# A minibinder against the MafB alternative C terminus

The starting design was a 93-residue minibinder that lay across its target, the bacterial MafB alternative C terminus, using two helices and several loops.

Target: MCEFKDIIRNVPYFEGYDENSFIGKWYDDGVWDDEEYWKLENDLIEVRKKYPYPMDIPRYVVIGIGTIIDFLMVPNWKLFEIKASPWLPDSVGIHERYERFTTMLRYIFTEKDIVNVRFDYYNKK

Starting binder: QEYISRKEALAFLLRPFLDFMEYAPEAGWFDFDNGDYGDDDEEFFNRDMDLLRKLLARIEAALEAGDDEAFDEAAEEFLEVLLRFRRYMQGDR

The two are predicted to dock like this:
């Protein structure tokens, strides 16, 4: 059963890991790739939709999210590049992108909705 | 397919992260004497680590007690501190 493939693709320890995923490019190339991030984020949103808070969720999803956090929280972010979506300005850096990711954690693991999140400067047009 | 409760899941993913971060400066991940860090950044890092440990303990205690309100408060605070913690990754330009 291959549910949430864009989470699975981002977890180096999983058989379905893809070196061209968001985490693959981050870890191997030092690049935050927006296009790959949107795929990951879409699956994070789908976790909350399929398993509304406070329903139980599949254990592998939690392991995957935890692994993604661990790979993101490395030092020397200033050495990382951004492969930005064309609608995003250069002023939006890795700190703003990480803030968006932590909003997904809040969305999944608390009762909070994402209605007040600033998605529009990251949204695909 | 194995399932885990939503609230237990948060504690489950945070515990290994904190265990690793306690070790990270000793393992050479953060060179606070480096010119990329401010004079007080090591003190702030240690204070934030202490705060995260206390918040995780509050999360775990709330789970044991079945206290949903206490869980929600501690989880929100943890996630806010986790967001601030990005400052030690030096991506700000």
């Amino acid at each position: 059963m291959c549910e949430f493939k864009d989470i699975i693709r981002n977890v180096p320890y999983f058989e379905g890991y893809d070196e061209n995923s968001f985490i693959g490019k981050w870890y191997d190339d030092g690049v935050w790739d927006d296009e790959e991030y949107w795929k990951l984020e879409n699956d994070l949103i789908e976790v909350r939709k399929k398993y509304p808070y406070p329903m139980d969720i599949p254990r592998y999803v939690v392991i995957g999210i935890g692994t993604i956090i661990d790979f993101l929280m490395v030092p020397n972010w200033k050495l990382f590049e951004i492969k930005a979506s064309p609608w995003l300005p250069d002023s939006v850096g890795i700190h703003e992108r990480y803030e968006r990711f932590t909003t997904m954690l809040r969305y999944i693991f608390t009762e909070k909705d994402i209605v007040n999140v600033r998605f529009d400067y990251y949204n695909k047009k | 397919q194995e399932y885990i409760s939503r609230k237990e899941a948060l504690a489950f993913l945070l515990r290994p992260f904190l265990d690793f971060m306690e070790y990270a400066p000793e393992a050479g991940w953060f060179d606070f004497d480096n010119g990329d860090y401010g004079d007080d950044d090591e003190e702030f890092f240690n204070r934030d680590m202490d705060l995260l440990r206390k918040l995780l303990a509050r999360i775990e205690a709330a789970l044991e007690a079945g206290d949903d309100e206490a869980f929600d408060e501690a989880a929100e605070e943890f996630l806010e501190v986790l967001l601030r913690f990005r400052r030690y990754m030096q991506g700000d330009r």

The binder's opening residues paired with the target's backbone at Ile57 and Arg59. Its first helix covered a greasy patch that included target Val62, Ile69 and Phe109, while its third helix ran past target Arg106 and Tyr98 toward Trp77. Nothing was measured in a lab: every structure and outcome here was computed.

## The two helices and their flanking loops

The Lys7→Gln/Arg93→Tyr variant, modelled with the target, was seemingly a weaker binder than the start. Gln7 hydrogen-bonded to target Tyr53, and Tyr93 found target Asn76, where the arginine had no steady partner. Binder Phe12 and Phe30, however, lost their packing on target Arg59 and Pro75, which may have outweighed those gains.

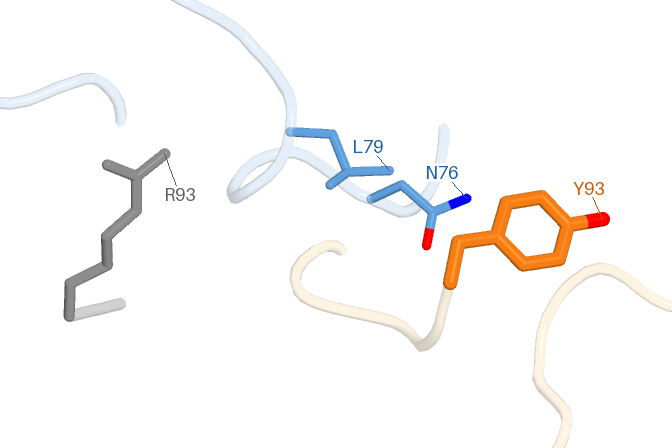
Arg93→Tyr near target Asn76 and Leu79, with the old binder laid onto the new pose; in close-ups, the old side chain is gray, the new one orange and the target blue. These views use one predicted model apiece and draw its polar contacts as dashes; a bond that most other predictions lack is treated as absent in the text.

The mutant Arg6→Lys/Leu83→Gln was predicted to reduce affinity. Arg6 had hydrogen-bonded to the target backbone at Tyr51, Met55 and Ile108; lysine, with a smaller charged head, missed Met55 and stopped packing on Pro54. Gln83 bonded to target Glu99 but gave up leucine's packing on Tyr98 and Thr102. Either loss could have mattered.

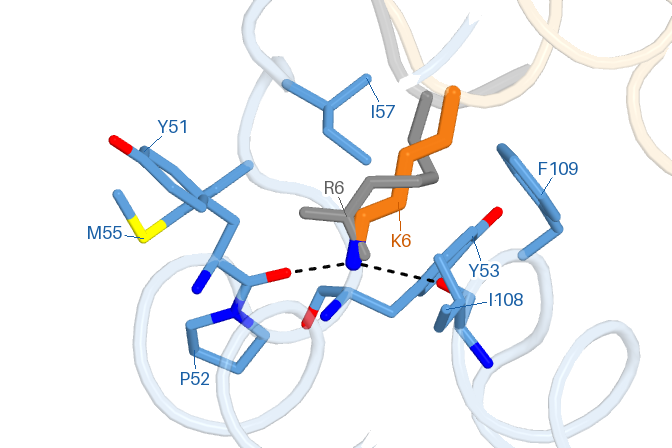
Arg6→Lys among target Tyr51, Tyr53, Met55, Ile108 and Phe109.

After Ala9→His/Leu83→Phe, computed affinity fell sharply. Ala9 had fitted against target Val62 and Phe109, but histidine kept only Phe109, and Phe83 kept only target Glu99. Binder Arg6 also lost its backbone bonds to target Tyr51 and Met55, suggesting that the added bulk had unseated the first helix.

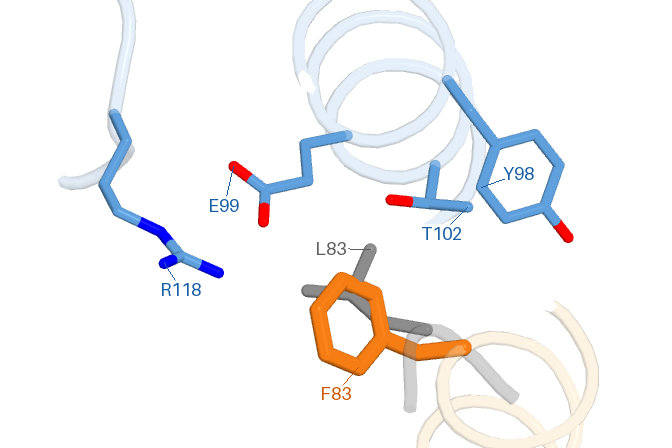
Leu83→Phe beside target Tyr98, Glu99 and Thr102.

Carrying Tyr3→Gln/Glu76→Gln, the modelled complex appeared about as stable as the best design so far. Gln3 lost the ring's packing on target Tyr51 and Pro58, while Gln76 exchanged a salt bridge with target Arg106 for hydrogen bonds to Arg106 and Thr110. Both positions may have been tolerant, or the effects may have cancelled.

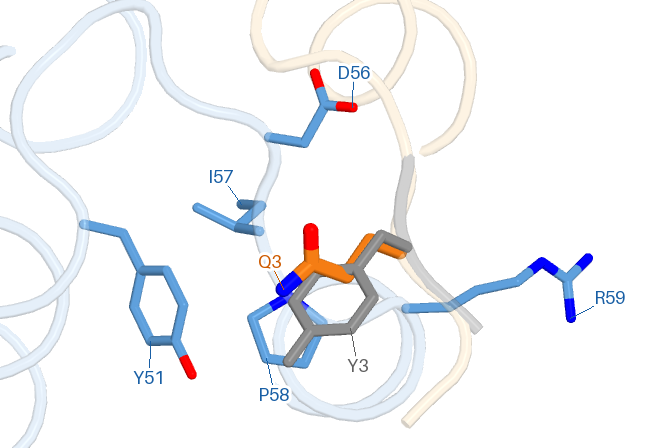
Tyr3→Gln beside target Tyr51, Asp56, Ile57 and Pro58.

Trp29→Tyr/Met89→Tyr yielded a far looser predicted binder. The smaller ring at 29 kept target Pro75 but lost Val74. Tyr89 lost Pro75 and the backbone hydrogen bonds that Met89 had made with target Asn76 and Trp77. A rigid ring may have been unable to settle where flexible methionine had.

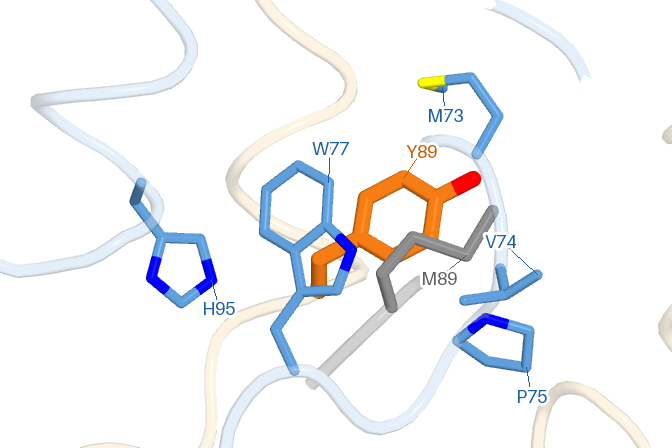
Met89→Tyr beside target Met73, Val74, Pro75 and Trp77.

It seemed from the model that Phe20→His/Gln90→Asp left affinity higher, and both mutations were carried forward. Phe20 had had no steady partner, whereas histidine brushed target Asp70 and Met73. Gln90 had only grazed the target, whereas aspartate packed on His95. Each polar group plausibly suited its polar neighbour, though their contributions could not be separated.

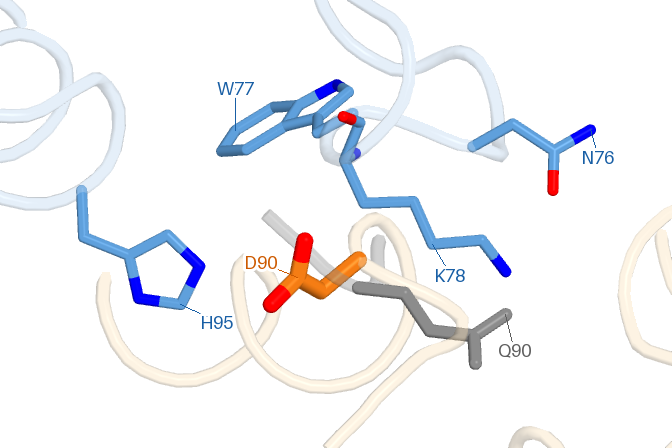
Gln90→Asp near target Asn76, Trp77, Lys78 and His95.

## The first helix and the amino-terminal segment

In the model, the Met21→Phe/Gly91→Glu variant looked a much weaker binder than the new best design. Phe21 packed on target Met73, which methionine had only skimmed, and position 91 remained without a steady partner. Binder Tyr3, Arg6 and Phe12 lost packing on target Tyr51, Pro54 and Ile63, respectively. The pose may have shifted, but the local contacts did not explain the drop.

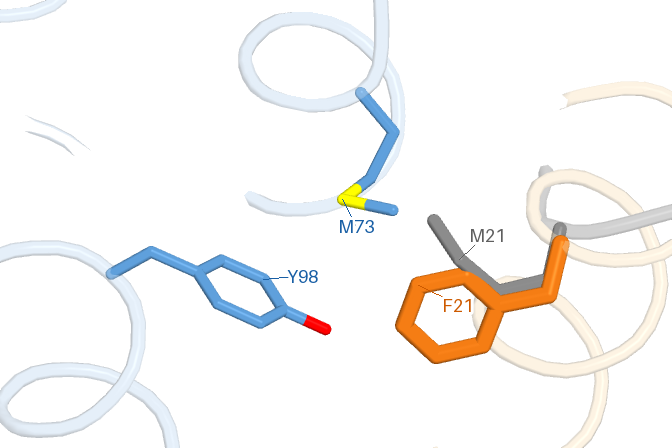
Met21→Phe near target Met73 and Tyr98, with the old binder laid onto the new pose.

The mutant Glu2→Leu/Phe12→Tyr was classed as roughly neutral for predicted affinity. Leu2 stopped packing on target Arg59 but kept the backbone hydrogen bond, which needs no particular side chain. Tyr12 also left Arg59 while still covering target Val62 and Ile63, so the essential contacts apparently survived.

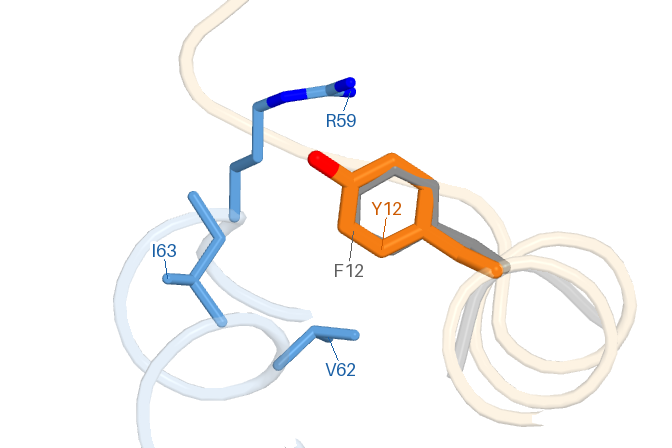
Phe12→Tyr against target Arg59, Val62 and Ile63.

Computed affinity after Arg6→Lys/Leu83→Gln, now applied to the updated design, was again reduced. Lys6 once more missed target Met55 and Pro54. Gln83 touched target Glu99 and Thr102 but not Tyr98. The repeat strengthened the case against this pair without showing which mutation was responsible.

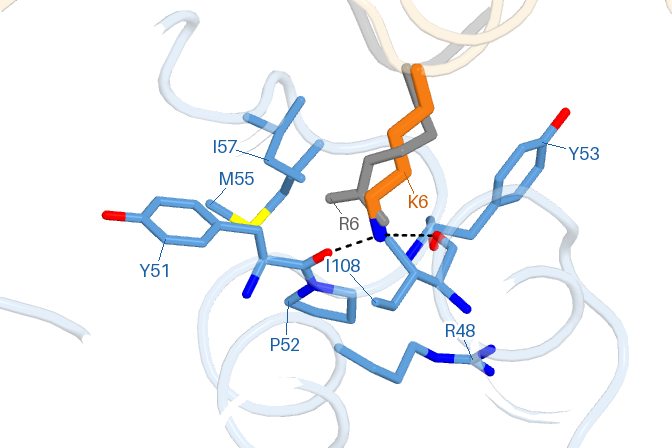
Arg6→Lys beside target Arg48, Tyr51, Met55 and Ile108.

## The third helix and the loops around target Trp77

With Leu79→Phe/Gly91→Pro, the predicted complex appeared more stable, and this became the best design so far. Leu79 had packed only on target Arg106; the broader ring also reached Leu105, Phe109 and Thr110, plausibly burying more greasy surface. Pro91, like glycine, made no steady contact, but it may have stiffened the tail, where binder Asp90 gained a backbone bond to target His95.

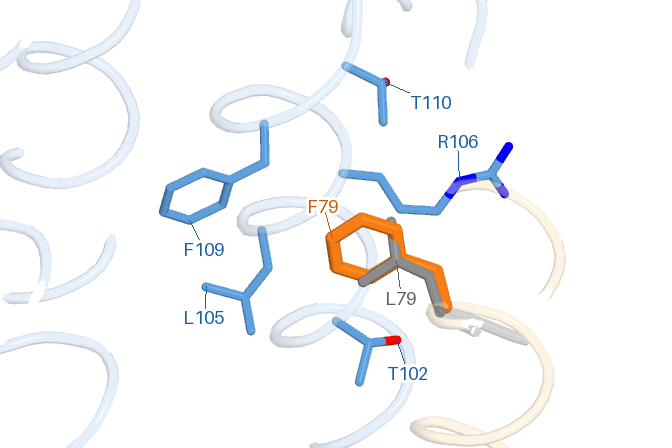
Leu79→Phe among target Leu105, Arg106, Phe109 and Thr110.

Applied to this binder, Trp29→Leu/Met89→Ala gave much looser predicted binding. Both original residues had packed on target Met73 and Val74. Leu29 moved over to target Trp77, His95 and Tyr98, while Ala89 touched only His95 and lost the backbone bonds to Asn76 and Trp77. Shrinking both side chains apparently let this end of the interface rearrange.

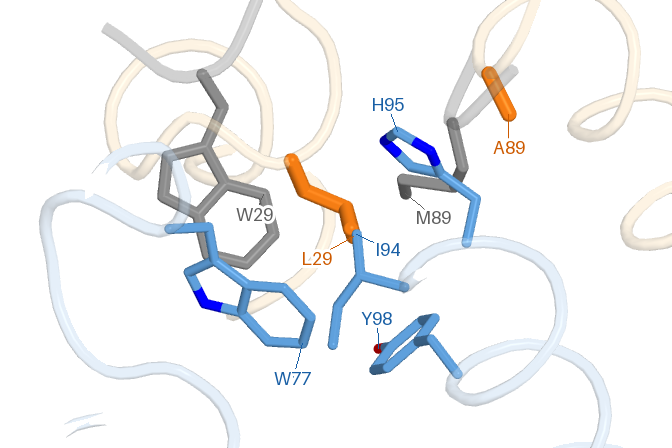
Trp29→Leu/Met89→Ala near target Trp77, His95 and Tyr98, with the old binder laid onto the new pose.

Ser5→Thr/Glu80→Asp seemed to leave predicted affinity about where it was. Position 5 only grazed target Asp56 either way. Asp80 formed a salt bridge with target Arg106 that glutamate had not, but charge pairs compete with water and often add little.

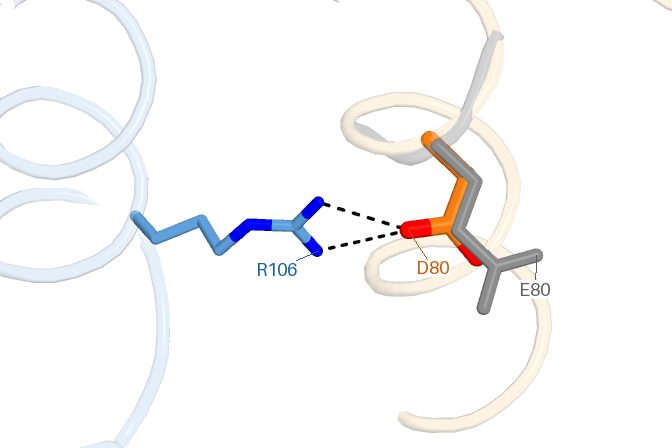
Glu80→Asp beside target Arg106.

The modelled Arg6→Lys/Arg86→Gly variant was seemingly a weaker binder. Lysine showed its familiar losses at target Met55 and Pro54. Arg86 had lain against target Trp77, His95 and Tyr98 and formed a salt bridge with Glu99; glycine hardly reached the rings and lost the bridge. It may also have loosened the helix.

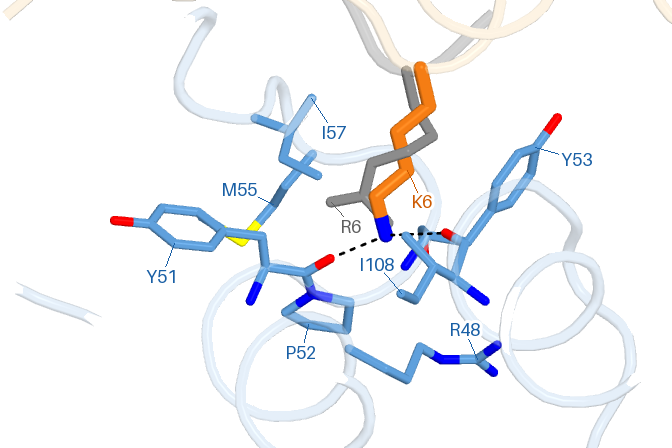
Arg6→Lys near target Tyr51, Tyr53, Met55 and Ile108.

The mutant Met89→Leu/Asp92→Ser was computed to be affinity-reducing. Leucine preserved the backbone bonds to target Asn76 and Trp77 but lost Val74, and binder Trp29 slipped off target Met73. Position 92 only brushed target Lys78 before and after, so the branched leucine's fit was the likelier cause.

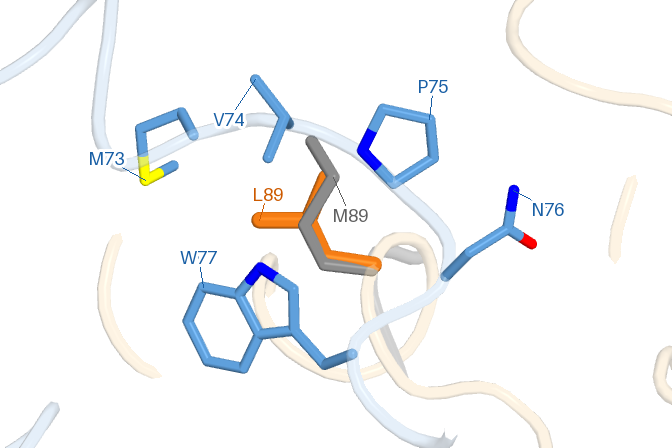
Met89→Leu against target Met73, Val74, Asn76 and Trp77.

## The rim and the middle of the interface

Predicted affinity after Gln1→Ser/Ile4→Phe was essentially unchanged. Ser1 gave up packing on target Pro58 and Tyr60. Phe4 shifted its packing from target Ile57 to Arg59 and Val62 but kept the backbone bond to Ile57, again suggesting that this segment relied on its main chain.

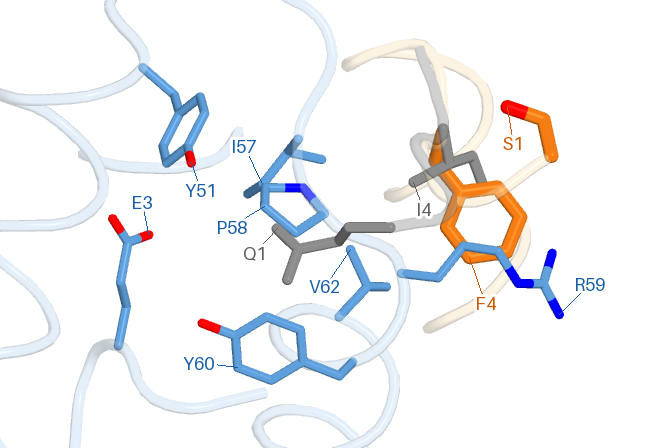
Gln1→Ser/Ile4→Phe along target Ile57, Pro58, Arg59, Tyr60 and Val62.

Carrying Phe17→Val/Asp90→Ala, the modelled complex appeared far less stable than the best design so far. Val17 still touched target Ile69 and Met73, though with a smaller side chain that is less suited to a helix. Ala90 kept its backbone bond to target His95 but lost aspartate's side-chain bond there and its packing on Trp77 and His95. Both changes could have contributed.

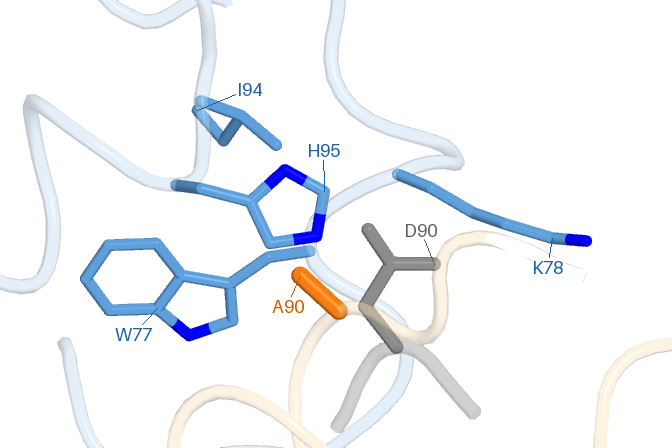
Asp90→Ala near target Trp77, Lys78 and His95.

Phe17→Leu/His20→Glu yielded a looser binder in the prediction. Leu17 kept target Met73 but lost Ile69. His20 had packed on target Asp70, whereas glutamate left it, perhaps repelled by the like charge. Binder Phe79 also lost contact with target Phe109.

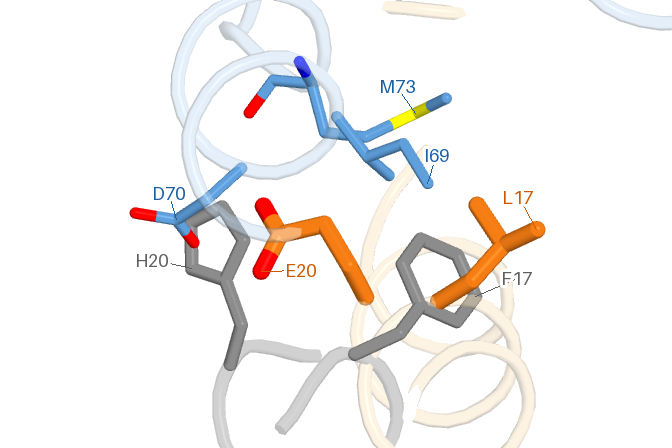
Phe17→Leu/His20→Glu beside target Ile69, Asp70 and Met73.

Leu10→Val/Glu76→Gln seemed to leave computed affinity much as it was. Valine still packed on target Phe109, and Gln76 again replaced the salt bridge to target Arg106 with hydrogen bonds to Arg106 and Thr110. A neutral polar group apparently served about as well as a charge.

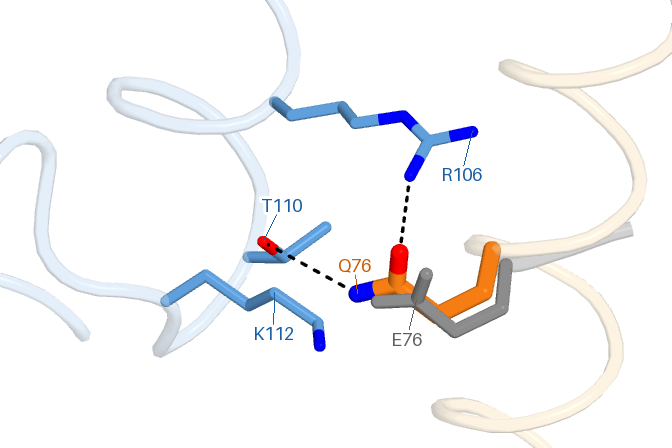
Glu76→Gln beside target Arg106, Thr110 and Lys112.

## What the target asks of a binder

The best design overall carried Phe20→His/Leu79→Phe/Gln90→Asp/Gly91→Pro. It was predicted to bind far better than the start, with a confidently modelled interface.

Final binder: QEYISRKEALAFLLRPFLDHMEYAPEAGWFDFDNGDYGDDDEEFFNRDMDLLRKLLARIEAALEAGDDEAFDEAAEEFFEVLLRFRRYMDPDR

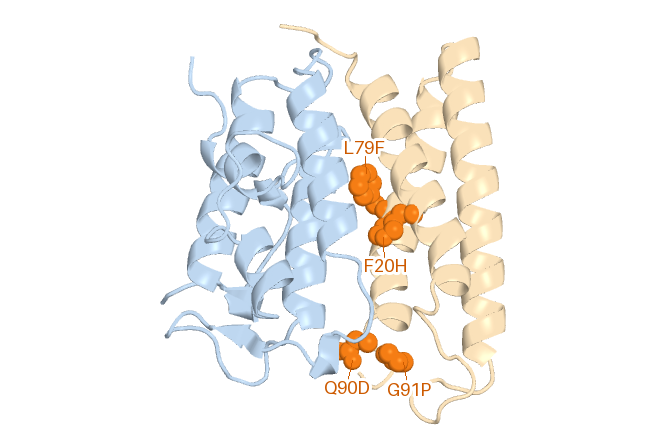
The final complex, with the target pale blue, the binder pale orange and the side chains that differ from the start as orange spheres.

Because the mutations came in pairs, each preference is an inference. The predictions favored arginine at binder position 6, reaching the target backbone at Tyr51, Met55 and Ile108. Across the greasy middle, they favored a small residue at 9, an aromatic at 12, phenylalanines at 17 and 79, and leucine at 83.

Around target Met73 to Trp77, they favored binder Trp29 and the flexible Met89, with its backbone bonds intact. Near target His95 they favored Arg86 and Asp90 followed by Pro91, and beside target Asp70, a histidine at binder position 20.

The changes tried at binder positions 1 to 5, 10, 76 and 80 made little predicted difference. The predictions argued against lysine at 6, added bulk at 9, smaller side chains at 17, 29, 86 or 90, an acid at 20, and the replacements tried at 83 and 89. They favored keeping the existing packing and backbone bonds over collecting new contacts at the rim.